# Interface mutations in a minibinder against a Rhodococcus MmcQ/YjbR protein

The target is an MmcQ/YjbR family DNA-binding protein from Rhodococcus, or possibly one domain of it. The site comprises several strands and their neighboring loops, and the binder is a helical protein of 78 residues.

Target sequence: MHAHCAALPDAELTHPFGPETSVYKTGGKIFAVLGAGDDGNDRLTLKCAPEHAEVLVGEHTHIVPGYHMNKRHWVTIRLDGDVPDGLVEDLIEESHALVHRKRGAR

Starting binder: HLSKKERLEIIDKMASDAIDFFKERFEEVKDESSDDNKREFKNFMQSKYDEFKSMPPTKNSEKLLKLLKFLMKKLKIN

Predicted complex (target, then binder):
């Protein structure tokens, strides 16, 4: 999933907590946090429209409200679960689009 | 082989990134209605405070520690 995040327009990678946590930004704003959780399993936290986040959390046991985030606008995906790669990739792109659209660059 | 200077530069860069991270995350959490979510975030801030406190001090790590103390105090949990 790192390659998918890095390939998006204006993506910038940061490491606020060392190499095990990757924080991807566009225009200075976070759109993805990728790294091991406290249990050692890889997690991906993404911005999401509240209505879509509610559906995702309700339909997937491995998608939960965003860890350390505003739980209405962020979801956390456990990457060791059964969430299809295509869905994960779509959600990454959606998060980037939500954040990128707020930059005011048109 | 990393020199002492190189290690301090790595810590300083990490702290700079962490300052920006926590400023943005605090804005996302401060209006959250769930006290449990705010408490989880405060615990996360305390954890990173302790982690950076245990490292050799740098310009940005000292700034980060002050910021984390301020944000943990400012976060309203009812």
């Amino acid at each position: 999933m790192h390659a998918h995040c890095a390939a998006l327009p204006d993506a910038e990678l940061t490491h606020p907590f060392g190499p095990e946590t990757s924080v991807y930004k566009t225009g200075g704003k976070i759109f993805a946090v990728l790294g091991a959780g406290d249990d050692g399993n890889d997690r991906l936290t993404l911005k999401c429209a509240p209505e879509h986040a509610e559906v995702l959390v309700g339909e997937h046991t491995h998608i939960v409200p965003g860890y350390h985030m505003n739980k209405r606008h962020w979801v956390t995906i456990r990457l060791d679960g059964d969430v299809p790669d295509g869905l994960v990739e779509d959600l990454i792109e959606e998060s980037h689009a939500l954040v990128h659209r707020k930059r005011g660059a048109r | 082989h990393l020199s002492k200077k190189e290690r301090l530069e790595i810590i300083d860069k990490m702290a700079s990134d962490a300052i920006d991270f926590f400023k943005e995350r605090f804005e996302e959490v401060k209006d959250e209605s769930s006290d449990d979510n705010k408490r989880e975030f405060k615990n996360f801030m305390q954890s990173k405070y302790d982690e950076f406190k245990s490292m050799p001090p740098t310009k940005n790590s000292e700034k980060l520690l002050k910021l984390l103390k301020f944000l943990m105090k400012k976060l309203k949990i009812n």

The binder's first helix runs from target Pro16 and Phe17, across Ile30, to Met69 and Trp74. Its second helix meets target Phe17 and the loop containing His68 and Lys71. All structures and changes in binding are computed, and none is confirmed by experiment. Each design is made from, and compared with, the template, meaning the best binder so far. Mutated residues always belong to the binder.

1. Lysine is put in place of Phe21, which lies in the first helix against target Pro16, Phe17, Val23 and Ile30. The design ranks far lower and cannot be reliably placed on the target. Burying a charge in this nonpolar patch is probably costly.

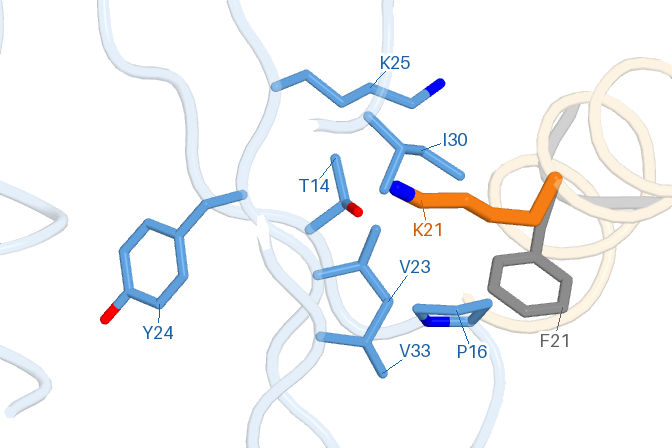
Lysine (orange) in place of Phe21 (gray), with target residues (blue) including Pro16, Val23 and Ile30. In every panel, a dashed line is a polar contact in that particular model; the text follows the consensus of the predictions, so the two can differ.

2. This design has tyrosine in place of Phe21, on the same patch, and isoleucine in place of Val29, which touches target Met69. It ranks higher and becomes the template. Both new residues keep their predecessors' partners. Slightly larger side chains may fill the interface better, but neither can be credited separately.

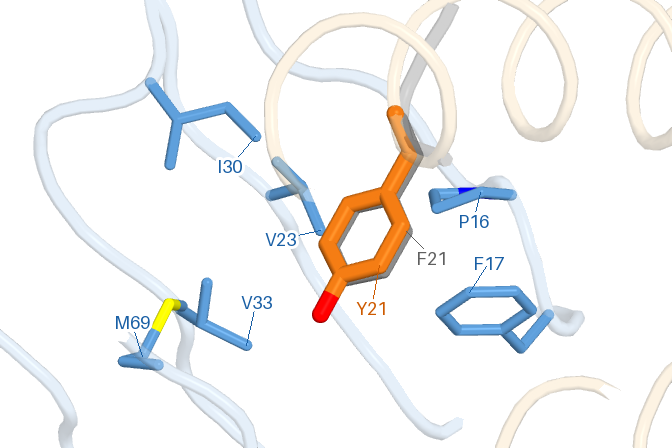
Tyrosine in place of Phe21, with target Pro16, Phe17, Val23 and Ile30.

3. Glutamate goes in place of Ala18, which rests on target Pro16, and serine in place of Glu28, which pairs with target Lys47 and hydrogen-bonds to Asn70 and Trp74. The design comes out far behind in the prediction, with no dependable binding mode. Crowding at the proline, loss of the polar contacts, or both could be responsible.

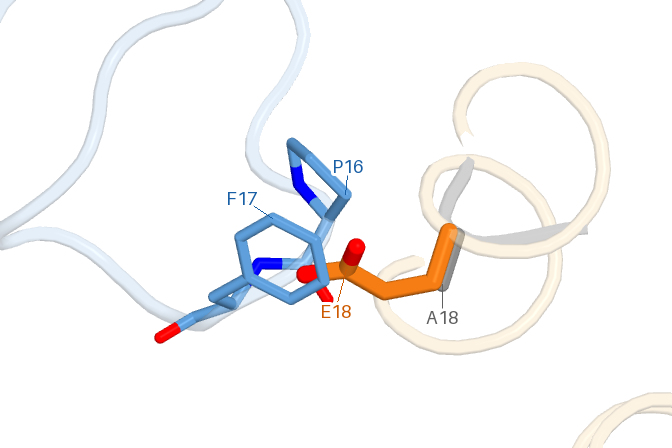
Glutamate in place of Ala18, with target Pro16 and Phe17.

4. The mutations are isoleucine in place of Met14, which covers target Phe17 and Gly18, and histidine in place of Ser33, a loop residue without a regular partner. The design ranks worse. Ile14 keeps those contacts and His33 makes none, while binder Ile29 loses target Met69 and binder Arg25 gains target Ile30. The first helix may have shifted.

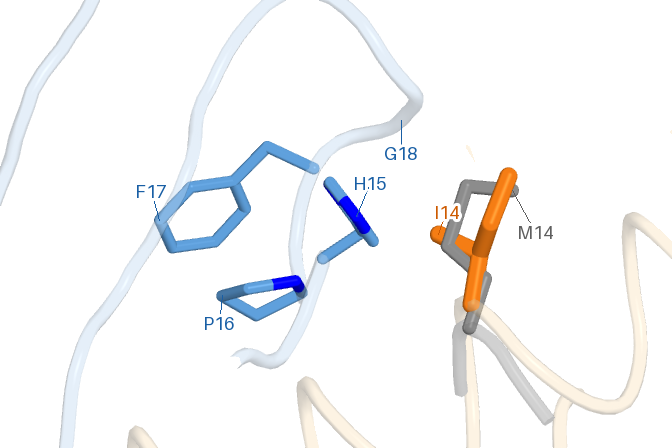
Isoleucine in place of Met14, with target Phe17 and Gly18.

5. Glycine in place of Ala18, beside target Pro16, accompanies aspartate in place of Asn37, a second-helix residue that touches target Lys71 and hydrogen-bonds to the Met69 backbone. The pair is predicted to destabilize the complex. Gly18 only grazes the proline, and Asp37 forms a salt bridge with the lysine but loses the backbone bond. The new charge pair apparently does not repay the losses.

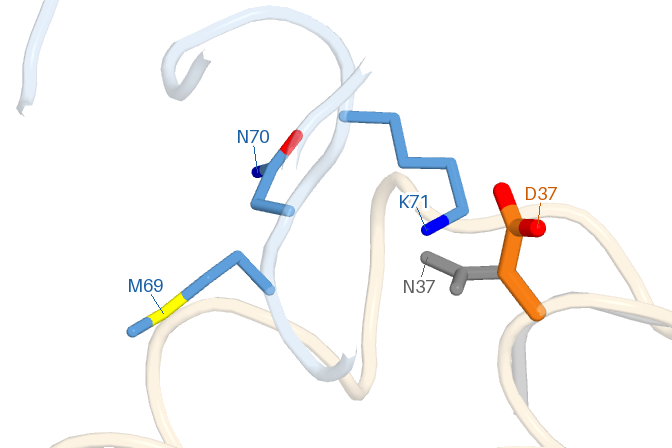
Aspartate in place of Asn37, with target Met69, Asn70 and Lys71.

6. Arginine is tested in place of Glu24, which lies along target Lys29 and Ile30 and hydrogen-bonds to the latter's backbone. The design ranks far worse, and its position is uncertain. Arginine cannot accept that bond and is probably repelled by the lysine.

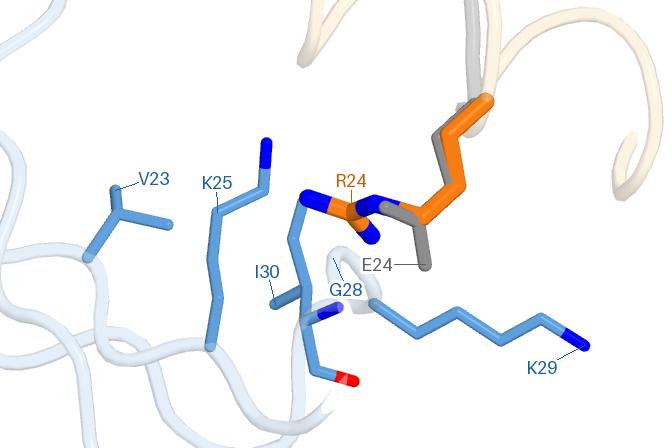
Arginine in place of Glu24, with target Lys25, Lys29 and Ile30.

7. The second helix receives histidine in place of Lys48, which leans on target Phe17. The binder is predicted to bind more weakly. His48 still touches that ring, so the contacts do not explain the result.

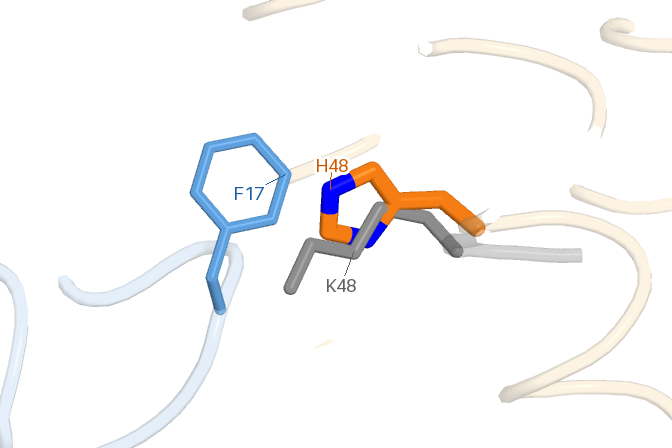
Histidine in place of Lys48, with target Phe17.

8. Isoleucine stands in place of Asp31, a loop residue with no lasting target contact, and methionine in place of Phe44, which meets target Phe17 and His68. The design ranks far lower and has no well-defined placement. Losing aromatic packing is a plausible cause, although the loop mutation may contribute.

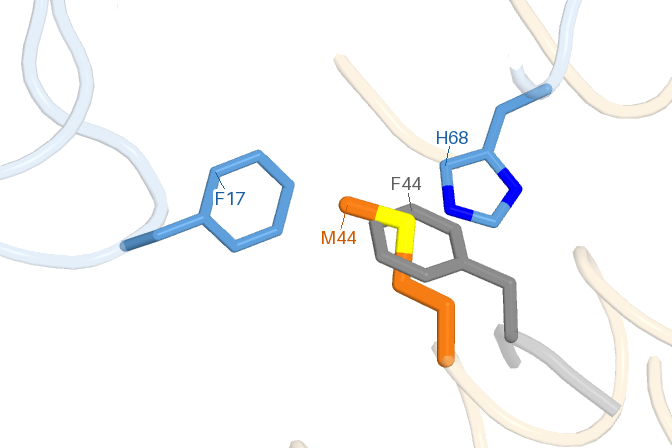
Methionine in place of Phe44, with target Phe17 and His68.

9. Alanine in place of the unengaged Ser33 is combined with aspartate in place of Glu40, a second-helix residue that touches target His68 and pairs with Lys71. The design comes out ahead in the prediction, and both mutations enter the template. Asp40 retains these contacts and adds hydrogen bonds to the histidine, including its backbone. Binder Glu28 and Ile29 also settle against target Asn70, and binder Glu32 against target Arg72. A closer fit along this target loop may explain the gain, whichever mutation produces it.

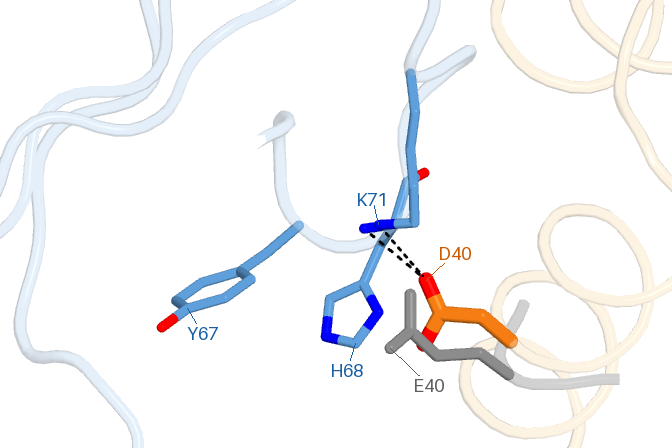
Aspartate in place of Glu40, with target Tyr67, His68 and Lys71.

10. Asparagine goes in place of Asp20, which brushes target Lys25, and lysine in place of Glu32, a loop residue that hydrogen-bonds to target Asn70 and His73 and pairs with Arg72. The design ranks far worse, and no reliable complex emerges. Charge reversal beside the arginine is the likelier cause, though it is not isolated.

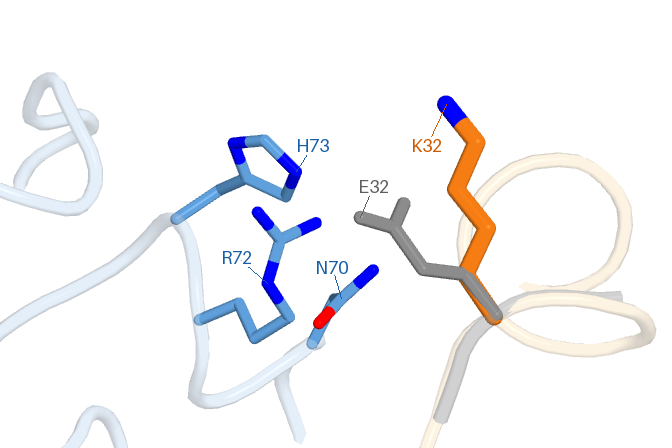
Lysine in place of Glu32, with target Asn70, Arg72 and His73.

11. This design carries serine in place of Met14, over target Phe17 and Gly18, and tryptophan in place of Glu32, the partner of target Asn70, Arg72 and His73. It ranks lower. Ser14 trades packing for a hydrogen bond to the target His15 backbone, while Trp32 scarcely reaches target Asn70. The lost contacts probably outweigh the new one.

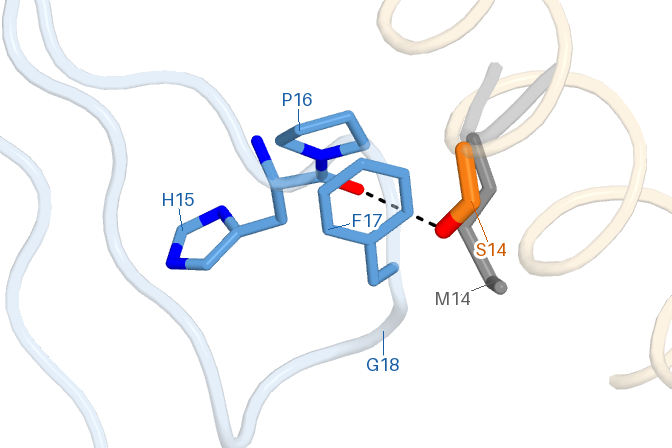
Serine in place of Met14, with target His15, Phe17 and Gly18.

12. Glutamate is put in place of both Asn37, which bonds to the backbone of target Met69 and Lys71, and Asp40, which holds target His68 and Lys71. Predicted binding is much weaker. Glu40 keeps both partners, but Glu37 loses the backbone bonds. Unlike asparagine, glutamate has no side-chain hydrogen-bond donor, and the neighboring acids may also repel each other.

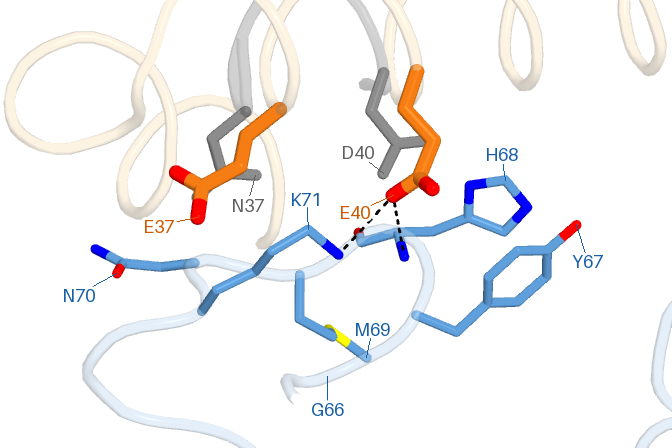
Glutamate in place of Asn37 and Asp40, with target His68, Met69 and Lys71.

13. The sole mutation is glutamine in place of Glu28, which engages target Lys47, Asn70 and Trp74. It is predicted to destabilize the complex greatly. Gln28 merely rests on the tryptophan, without the salt bridge or hydrogen bonds, and binder Ile29 and Glu32 lose contacts with target Asn70. Because the two side chains are similar in size, the charge appears to be what matters.

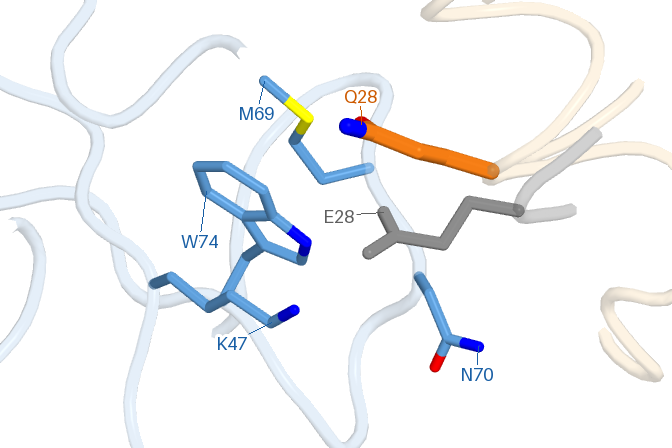
Glutamine in place of Glu28, with target Lys47, Asn70 and Trp74.

14. Serine goes in place of Asp17, which spans target Thr14 to Pro16 and bonds to the His15 backbone, and tyrosine in place of Asn37, which bonds to target Met69 and Lys71. The design falls far behind in the prediction, with its docking unresolved. Serine may be too short, or tyrosine too bulky, to preserve these backbone bonds.

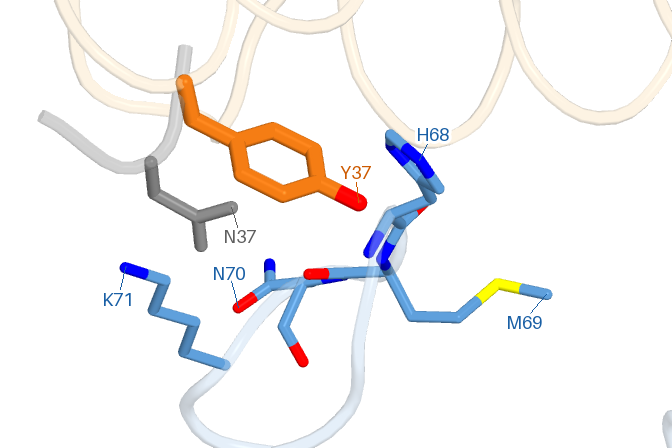
Tyrosine in place of Asn37, with target His68 through Lys71.

15. Aspartate in place of Glu32 shortens the acid facing target Asn70, Arg72 and His73. The design ranks about level, and the template is unchanged. Asp32 preserves the salt bridge and hydrogen bonds, suggesting that charge matters more than length in this setting.

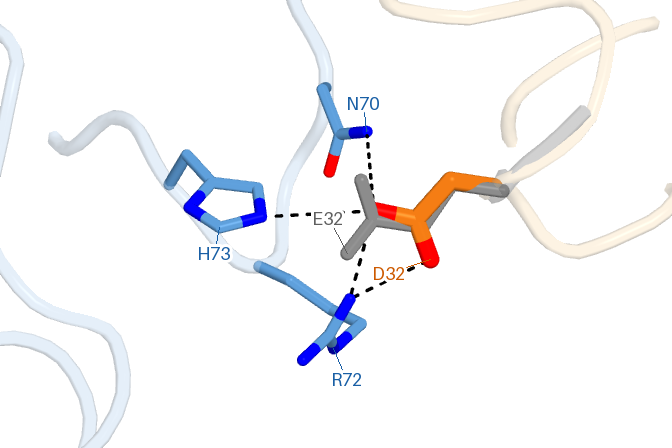
Aspartate in place of Glu32, with target Asn70, Arg72 and His73.

16. Phenylalanine returns in place of Tyr21, on the nonpolar patch, together with arginine in place of Glu32, opposite target Arg72. The design ranks far lower. Phe21 covers the same residues, whereas Arg32 retains only a glancing contact with target Asn70. As in design 10, a positive charge here is suspect, although removing the tyrosine hydroxyl may also count.

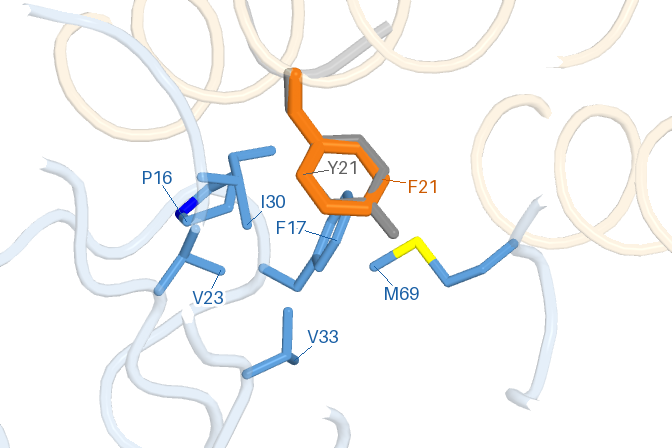
Phenylalanine in place of Tyr21, with target Pro16, Phe17, Val23 and Ile30.

17. Tyrosine in place of Met14, on target Phe17 and Gly18, is paired with aspartate in place of Glu24, on target Lys29 and Ile30. The design ranks worse. Tyr14 leaves the phenylalanine and lies on target His15, Gly18 and Pro19. Asp24 forms a salt bridge with the lysine but seems too short to reach the isoleucine backbone. Either change could be responsible.

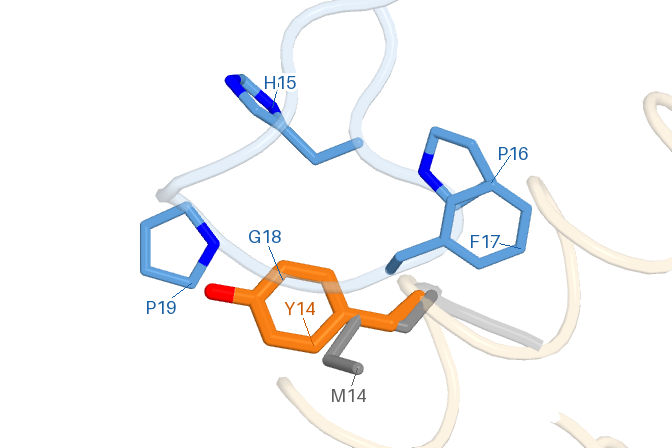
Tyrosine in place of Met14, with target His15 through Pro19.

18. Glutamate alone is introduced in place of Asp40, which contacts target His68 and Lys71. The design is predicted to bind more tightly and becomes the template. Glu40 keeps the packing, backbone bond and salt bridge, and no added contact explains the gain. This reversion suggests that Ala33 supplies the benefit in design 9, and that Glu37, alone or beside Glu40, causes the loss in design 12.

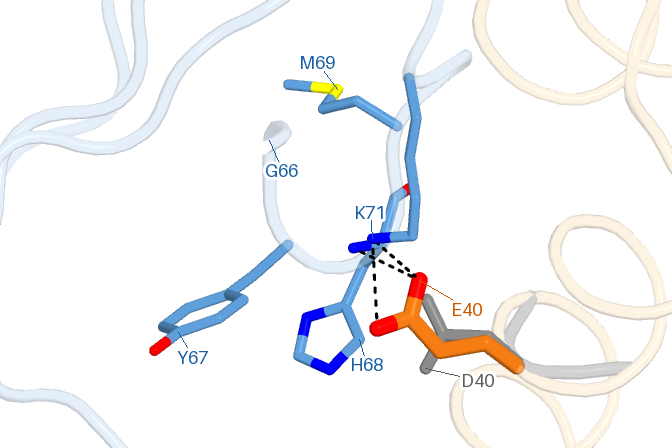
Glutamate in place of Asp40, with target His68 and Lys71.

19. Aspartate goes in place of Glu32, which engages target Asn70, Arg72 and His73, and leucine in place of Glu62, a third-helix residue with no consistent target contact. The design ranks far worse. Asp32 now only skims the target loop, binder Glu28 loses its salt bridge to target Lys47, and Leu62 remains unengaged. Since Asp32 is tolerated in design 15, the leucine or the combination with Glu40 may be the cause.

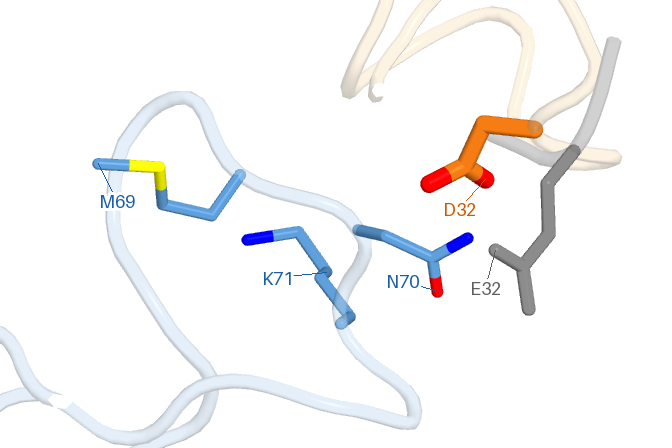
Aspartate in place of Glu32, with target Met69, Asn70 and Lys71.

The best binder is design 18, which ranks far higher than the start and has a confidently predicted interface. It carries tyrosine in place of Phe21, isoleucine in place of Val29 and alanine in place of Ser33.

Final binder: HLSKKERLEIIDKMASDAIDYFKERFEEIKDEASDDNKREFKNFMQSKYDEFKSMPPTKNSEKLLKLLKFLMKKLKIN

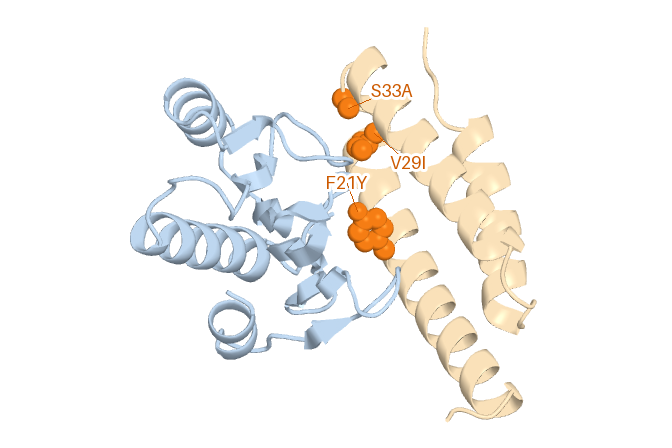
The final complex, with the target pale blue, the binder pale orange and side chains that differ from the start as orange spheres.

The predictions favor a nonpolar center flanked by polar contacts. Binder position 21 suits an aromatic ring against target Pro16, Phe17, Val23 and Ile30. Around it, binder Met14, Ala18, Phe44, Lys48 and the untested Phe22 enclose the target's proline and phenylalanine, while binder Ile29 covers target Met69.

Acids are favored opposite the target's basic residues, most clearly glutamate at binder position 28 for Lys47, along with glutamates at 32 for Arg72 and at 40 for Lys71. Binder Asp17, Glu24 and Asn37 supply hydrogen bonds to the target backbone, and alanine appears preferable at loop position 33 despite making no steady contact. The predictions disfavor positive charge at 21 and 24, and probably at 32, as well as a neutral residue at 28 and histidine at 48. Replacing Met14, Ala18 or Asn37 also appears unfavorable, although that evidence comes only from paired mutations.